# Fitting a nanobody to a monooxygenase surface

How can one binder satisfy greasy side chains, charged groups and exposed backbone at once? This site on an antibiotic biosynthesis monooxygenase from Pseudomonadota presents all three, spread over helices, a loop and strands. Every structure and binding outcome here is computed rather than measured.

Target sequence: MLYMVFSGTIKDGKTEEFYRDIAAVSQKLTLQHDKAVVYQWHRDEENENRFFLNEQWESVEDLHAHFETLYKAFGPAKPTERLPSKILDYLDEARVNFYQTVG

Starting nanobody sequence: EVQLLESGGGEVQPGGSLRLSCAASGFLFSVYDMHWYRQAPGKQREWVSTIWFNGDTFYAESVKGRFTISRDNAKNTLYLQMSSLRAEDTAVYYCARQNNGRLGYLVWGQGTLVTVKP

In silico complex, binder last:
Amino acid sequence: MLYMVFSGTIKDGKTEEFYRDIAAVSQKLTLQHDKAVVYQWHRDEENENRFFLNEQWESVEDLHAHFETLYKAFGPAKPTERLPSKILDYLDEARVNFYQTVG
Amino acid sequence: EVQLLESGGGEVQPGGSLRLSCAASGFLFSVYDMHWYRQAPGKQREWVSTIWFNGDTFYAESVKGRFTISRDNAKNTLYLQMSSLRAEDTAVYYCARQNNGRLGYLVWGQGTLVTVKP
């Protein structure tokens, strides 16, 4: 089981476009095409420019297939970056973190 | 802790070959894209090659056709097979992993020196 969070800061003035064209689109495509155990975008209640995406995947293979879904929908990533450039162009900061369960 | 340890550097004649290795520990290697960078004396660190976790490979134009990046996820090891080496390839070579921090930041190894001698 892979436990991961994608989080970041959306560029000023791009918040509504990001949630409409990136978050909502990726949510729909992921639920339609991928084997996500958990896949849910969250918006910070106090800072509209901050978000996190909570993800759980049973396997590395399922996560790999998910990135192919993202590349098909949003285009390629640069060689030295994991996420599609279309997604990263909205962001001032981005992180992908993997976690272990506690307890 | 995340650890990247390069090896395989050394001195080689022009036209020669070397295989660099990078032993990785402290993270789930198979889900990360891995990179080789190099830094010649007095120059900025430059990108050499990348392998994505899905196996796709990418090369800087200056090394295309001469260098081959590969990975062994069972051994948590990244490789760079270098051939047809030139004086311009002399540099410290760094293994790098995409960082959990800010966009574009990498976790670096300590480096291994490659010297191409006349």

Each step mutates the parent, the best binder so far. Mutated positions always belong to the binder.

## 1. Positions 32 and 58

Y32 rests on target F98, and F58 on target P79. Is binding tighter, looser or the same with Y to V at position 32 and F to W at position 58?

About the same, by prediction, so the parent stays. W58 keeps the proline contact while V32 loses its partner, suggesting that the ring of Y32 is dispensable here.

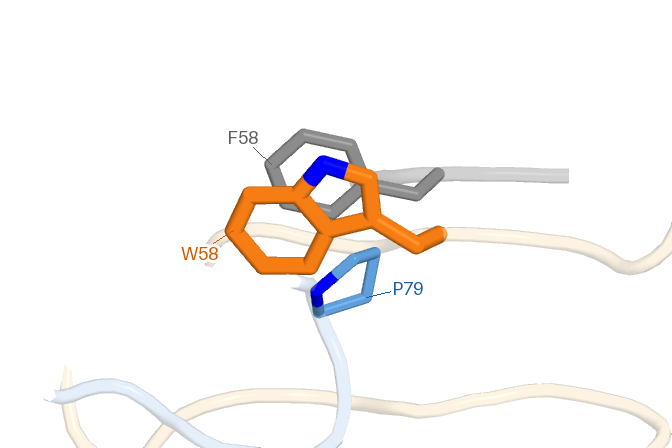
F to W at position 58 beside target P79, with the old side chain gray, the new one orange and the target blue. Here and below, any dashes link polar atoms that lie close in one sampled model; the description keeps to bonds found in a majority of the models.

## 2. Positions 54 and 99

N54 lies against target H64, while N99 has no steady partner. How do N to S at position 54 and N to D at position 99 alter the interaction?

The predicted interaction is enhanced, and both mutations carry forward. S54 still meets target H64, and D99 remains unpartnered. Elsewhere, binder L103 gains packing and a backbone hydrogen bond with target A94, which may outweigh binder D56 approaching the like-charged target E68.

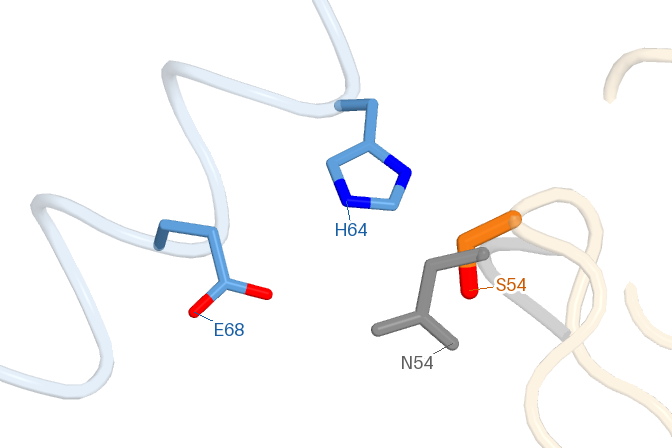
N to S at position 54, with target H64 and E68.

## 3. Positions 33 and 100

D33 grazes target R82, and N100 brushes target R95, V96 and N97. Does the nanobody bind better with D to R at position 33 and N to D at position 100?

No, predicted binding is far worse, and the parent stays. No reliable binding geometry emerges. An arginine near target R82 might be repelled, though neither mutation is tested alone.

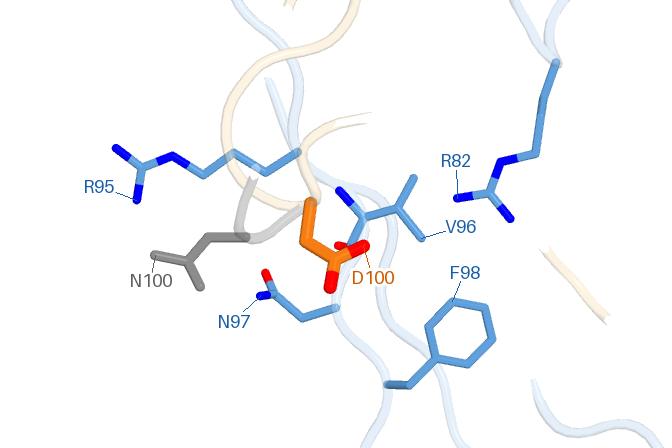
N to D at position 100, with target R95, V96 and N97.

## 4. Positions 100 and 101

N100 and G101 skim the target strand around R95 and V96. How does a design with N to E at position 100 and G to Y at position 101 compare with the parent?

It probably matches the parent, which is kept. The binder shifts, setting Y101 against target E81, L83, L88 and A94, with a backbone bond to the last. Binder D99 forms a salt bridge with target R95. These gains may be cancelled as binder L103 loses its strand contacts, E100 nears target E93, and R102 nears target K78.

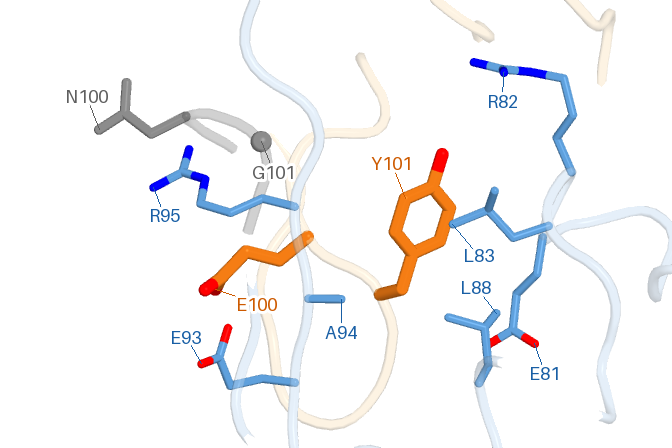
G to Y at position 101 and N to E at position 100, with the old binder overlaid on the new pose near target L88, E93 and R95.

## 5. Positions 31, 33, 101 and 102

V31 contacts target L2 and F98, D33 grazes target R82, and G101 and R102 skim the strand. Is the hold reduced by V to I at position 31, D to G at 33, G to F at 101 and R to M at 102?

Yes, the modelled hold is greatly reduced, so the parent stays. The binder cannot be placed reliably, leaving no contacts to identify the cause.

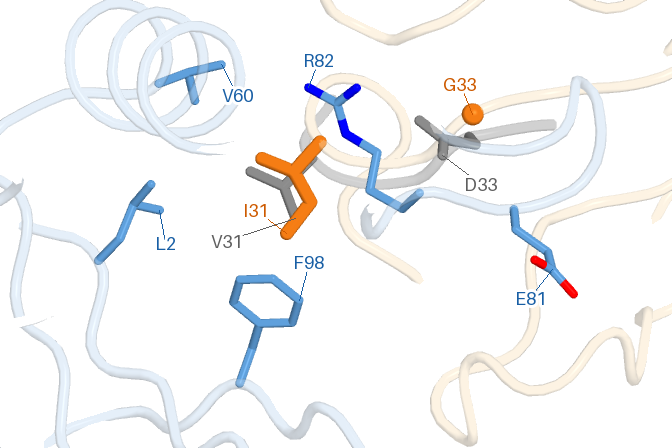
V to I at position 31 and D to G at position 33, with target L2, R82 and F98.

## 6. Positions 52 and 100

W52 lies against target Y71, A77 and P79, hydrogen-bonding to the proline's backbone, while N100 brushes the strand. What do W to R at position 52 and N to G at position 100 do to affinity?

They raise predicted affinity greatly, giving a new parent. R52 hydrogen-bonds to the backbone of target A77, K78 and E81. The G100 backbone bonds to target N97, and binder T50 to the backbone of target P79. Arginine's several donors probably suit the loop's carbonyls, while glycine may ease the approach to the strand.

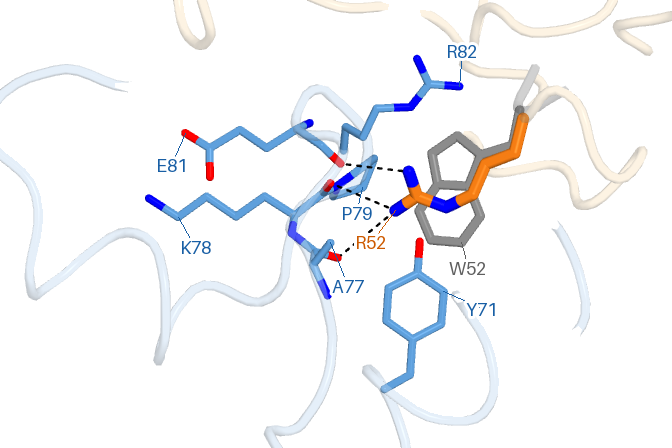
W to R at position 52, with target A77, K78, P79 and E81.

## 7. Positions 33 and 50

D33 lightly touches target E81 and R82, and T50 both packs and hydrogen-bonds with target P79. What is the verdict on D to K at position 33 and T to S at position 50?

Much looser binding is predicted, with no dependable pose, and the parent stays. As in step 3, a positive charge near target R82 is a plausible cause.

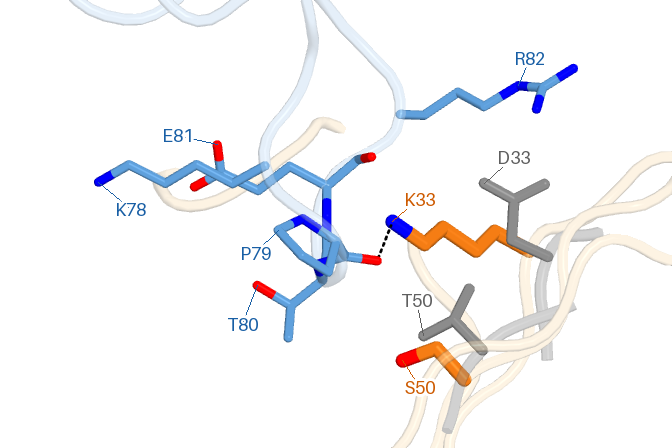
D to K at position 33 and T to S at position 50, with target P79, E81 and R82.

## 8. Positions 98 and 101

Q98 grazes target R82, and G101 pairs backbones with target V96. How do Q to Y at position 98 and G to V at position 101 change the interaction?

The computed interaction is diminished, so neither is kept. Y98 reaches target T80, and V101 meets target L83, L88, A94 and R95. Despite new bonds to target R82, the bonds from binder positions 50 and 101 disappear, perhaps costing more than the additions return.

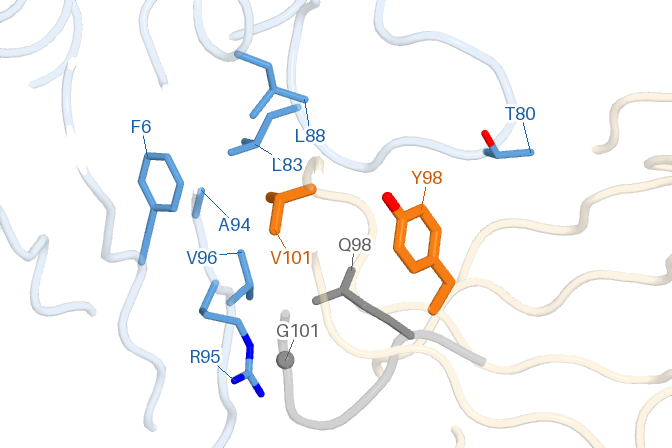
G to V at position 101 and Q to Y at position 98, with the old binder overlaid on the new pose near target T80, L83 and V96.

## 9. Positions 28 and 52

L28 brushes target L2, and R52 bonds to the loop backbone. Is binding better with L to V at position 28 and R to Q at position 52?

No, it is predicted to be far worse, and the parent stays. V28 grazes target Q100, Q52 only skims the loop, and binder T50 loses its hydrogen bond. The shorter, neutral glutamine probably cannot reproduce arginine's network, and a new salt bridge from binder D33 to target R82 does not compensate.

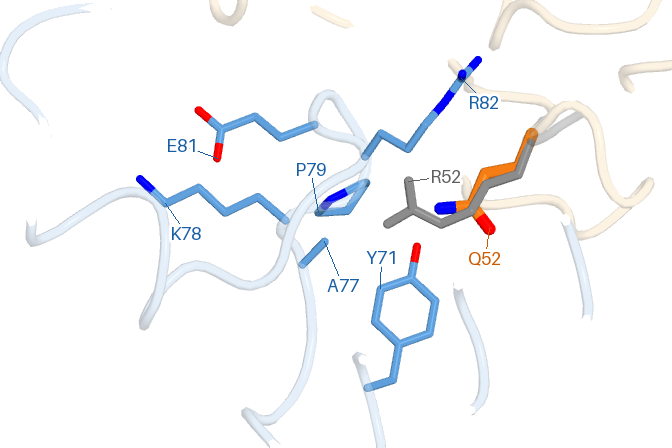
R to Q at position 52, with target A77, K78 and E81.

## 10. Positions 32, 53, 102 and 103

Y32 touches target F98, and F53 nestles among target V60, L63, H64 and F67. R102 adjoins target R95, while L103 contacts target L83, A94 and V96. How does the binder fare with Y to R at position 32, F to K at 53, R to E at 102 and L to Y at 103?

It probably falls far below the parent, which is retained. No trustworthy pose results. Putting lysine into a largely hydrophobic helical patch is one possible cause.

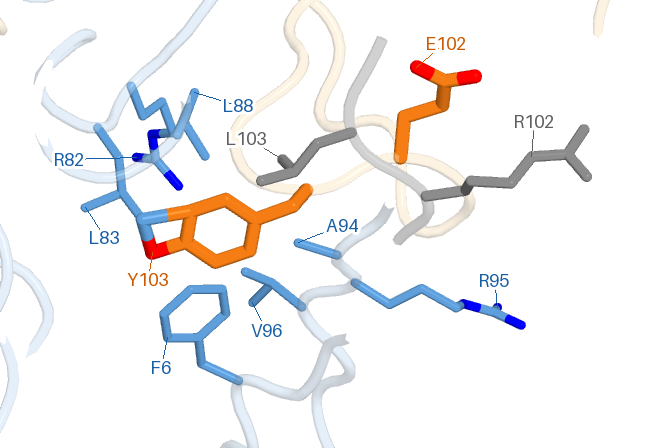
L to Y at position 103 and R to E at position 102, with target L83, A94 and R95.

## 11. Positions 32, 50, 58 and 102

Y32 meets target F98, T50 and F58 meet target P79, and R102 sits by the like-charged target R95. Do Y to Q at position 32, T to L at 50, F to L at 58 and R to E at 102 weaken the hold?

Yes, the predicted hold is much weaker, and the parent stays. Q32 hydrogen-bonds to target R82, and E102 makes extensive contacts, including a salt bridge to that arginine. Both leucines touch target P79, but L50 lacks threonine's hydroxyl. Binder V31 and R52 also lose hydrogen bonds to the loop, which may explain the decline.

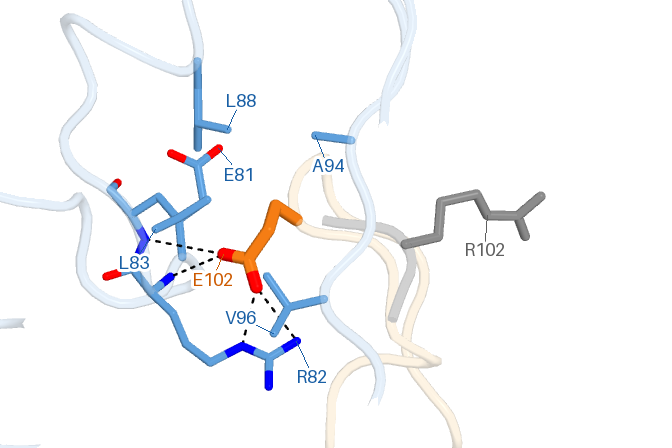
R to E at position 102, with the old binder overlaid on the new pose near target R82, L83 and A94.

## 12. Positions 31 and 101

V31 contacts target L2, F98 and R82, and G101 pairs backbones with target V96. Do V to T at position 31 and G to Q at position 101 tighten binding, loosen it or leave it alone?

They loosen modelled binding greatly and are dropped. T31 keeps valine's contacts, but Q101 gives up the backbone pairing. Binder T50 loses its loop bond, although R52 gains one to target Y71. The lost bonds may be responsible, as may a polar group against hydrophobic neighbours.

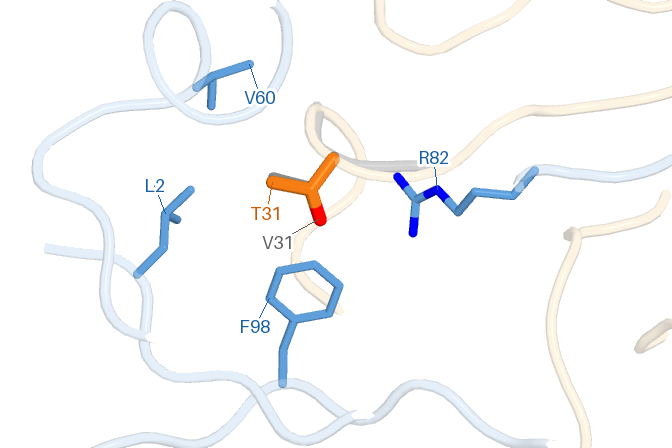
V to T at position 31, with target L2, R82 and F98.

## 13. Positions 102 to 105

R102 adjoins target R95, L103 pairs backbones with target A94, and G104 and Y105 lack steady partners. What happens to the interaction with R to N at position 102, L to V at 103, G to F at 104 and Y to A at 105?

It is predicted to strengthen, and all four carry forward. F104 lies against target L88 and E93, V103 preserves the pairing, N102 grazes target A94, and A105 stays free. Binder G100 now pairs with target V96, and binder Y37 reaches target T80. Added packing and relief of charge repulsion may both contribute.

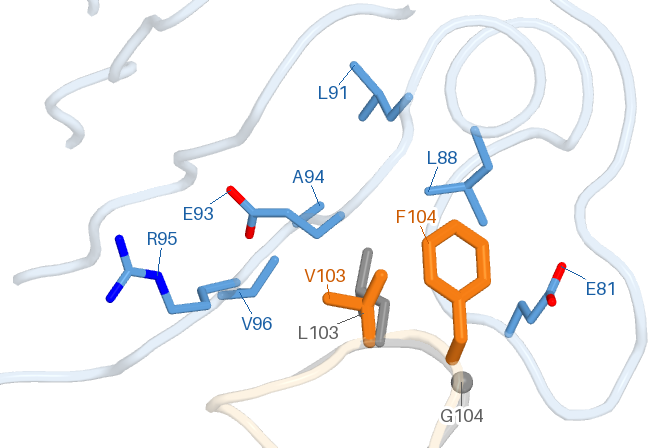
L to V at position 103 and G to F at position 104, with target L88, E93 and A94.

## 14. Positions 98 and 103

Q98 brushes target E81 and R82, and V103 lies along target A94 to V96. Does binding improve with Q to K at position 98 and V to L at position 103?

No, predicted binding is about the same, so the parent stays. K98 forms a salt bridge with target E81, and L103 adds contact with target L83. The cost of stripping water from the charges may offset the gain.

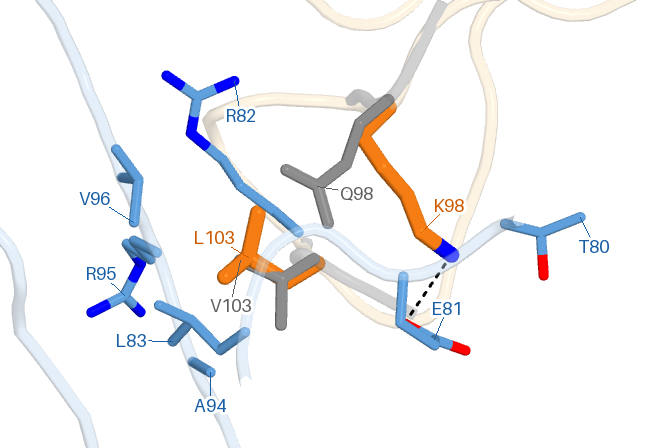
V to L at position 103 and Q to K at position 98, with target E81, L83 and A94.

## 15. Positions 32, 50, 56 and 104

Y32 touches target F98, T50 bonds to target P79, D56 sits near target E68, and F104 meets target L88 and E93. How does the binder compare after Y to H at position 32, T to E at 50, D to S at 56 and F to Y at 104?

It probably underperforms the parent by far and is discarded. H32 keeps its contact, and S56 removes a like-charge pairing. However, E50 bonds to the backbone of target T80 instead, Y104 leaves target L88, and binder Y37 and R52 lose loop contacts. Glutamate may be disturbing the fit around the loop.

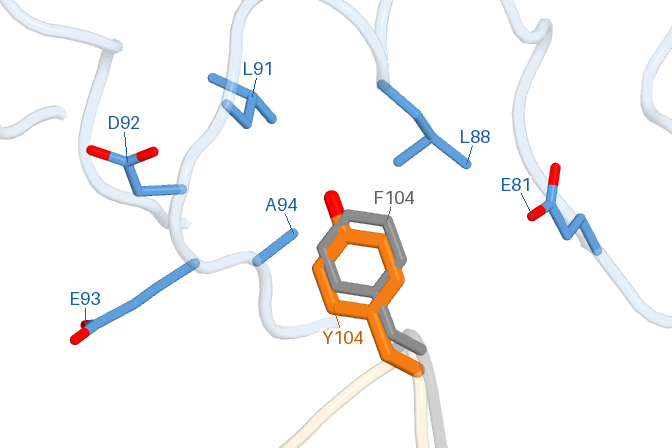
F to Y at position 104, with target L88 and E93.

## 16. Positions 28, 53, 54 and 103

L28 grazes target L2, F53 covers the helical patch, S54 touches target H64, and V103 follows the strand. Does the hold suffer with L to F at position 28, F to A at 53, S to Y at 54 and V to Q at 103?

Yes, the computed hold drops sharply, and the parent stays. F28 reaches target Q100, Y54 meets target E61 and H64, and Q103 retains the strand contacts. A53 leaves the helical patch, making the missing ring a likely cause.

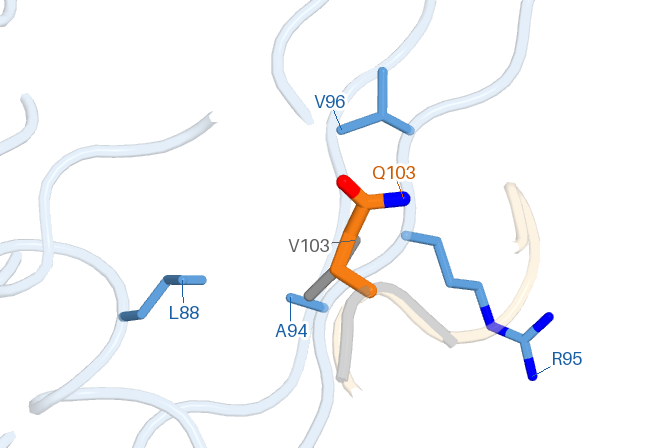
V to Q at position 103, with target A94, R95 and V96.

## 17. Positions 100 and 106

G100 pairs backbones with target V96, and L106 brushes target T80. What do G to N at position 100 and L to P at position 106 do to affinity?

They lower predicted affinity, so neither is kept. N100 touches target V96 without the hydrogen bond, while binder P106 and Y37 have no steady hold on target T80. Both mutations restrict the backbone, possibly disfavoring the bound shape.

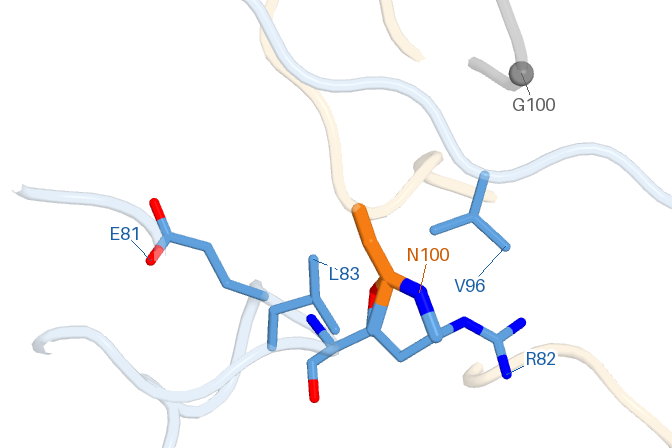
G to N at position 100, with the old binder overlaid on the new pose near target R82 and V96.

## 18. Positions 50 and 52

T50 and R52 both hydrogen-bond to the target loop's backbone. Is binding tighter, looser or unchanged with T to S at position 50 and R to F at position 52?

Looser, by prediction, and the parent stays. S50 preserves threonine's contacts, whereas F52 merely rests on target P79. The ring has no hydrogen-bond donors, which probably explains the loss.

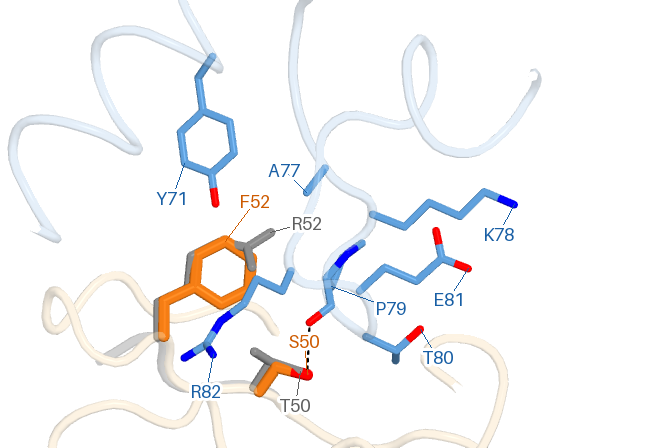
R to F at position 52 and T to S at position 50, with target A77, K78, P79 and E81.

## What this target wants

The best design comes from step 13, includes the mutations of steps 2 and 6, and is predicted to bind far better than the start.

Final sequence: EVQLLESGGGEVQPGGSLRLSCAASGFLFSVYDMHWYRQAPGKQREWVSTIRFSGDTFYAESVKGRFTISRDNAKNTLYLQMSSLRAEDTAVYYCARQDGGNVFALVWGQGTLVTVKP

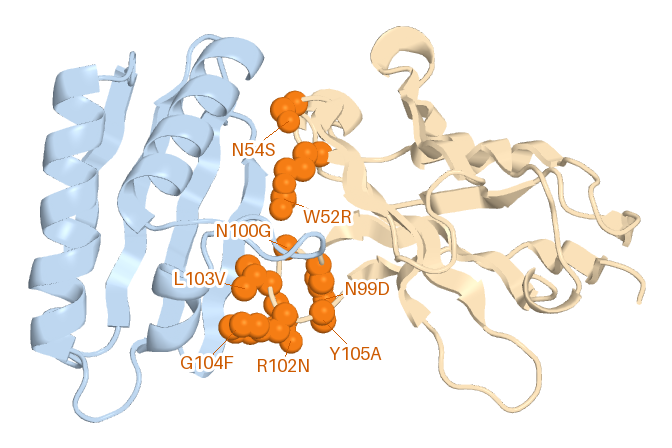
The final complex, with the target pale blue, the binder pale orange and side chains that differ from the start as orange spheres.

At the target loop, the predictions favor side chains that bond to backbone: arginine at binder position 52 and a small hydroxyl at 50. Binder H35, Y37, W47 and F58 supply rings around target P79 and T80. The predictions also favor hydrophobic cover, with binder F53 on the helical patch, V31 on target L2 and F98, and F104 on target L88. Along the strand they favor backbone pairing through glycine at 100 and valine or leucine at 103.

They disfavor designs that replace binder D33, strip the ring from position 53, enlarge position 50 or trade the loop's hydrogen bonds for contacts elsewhere. Because every mutation comes with others, each of these preferences remains an inference.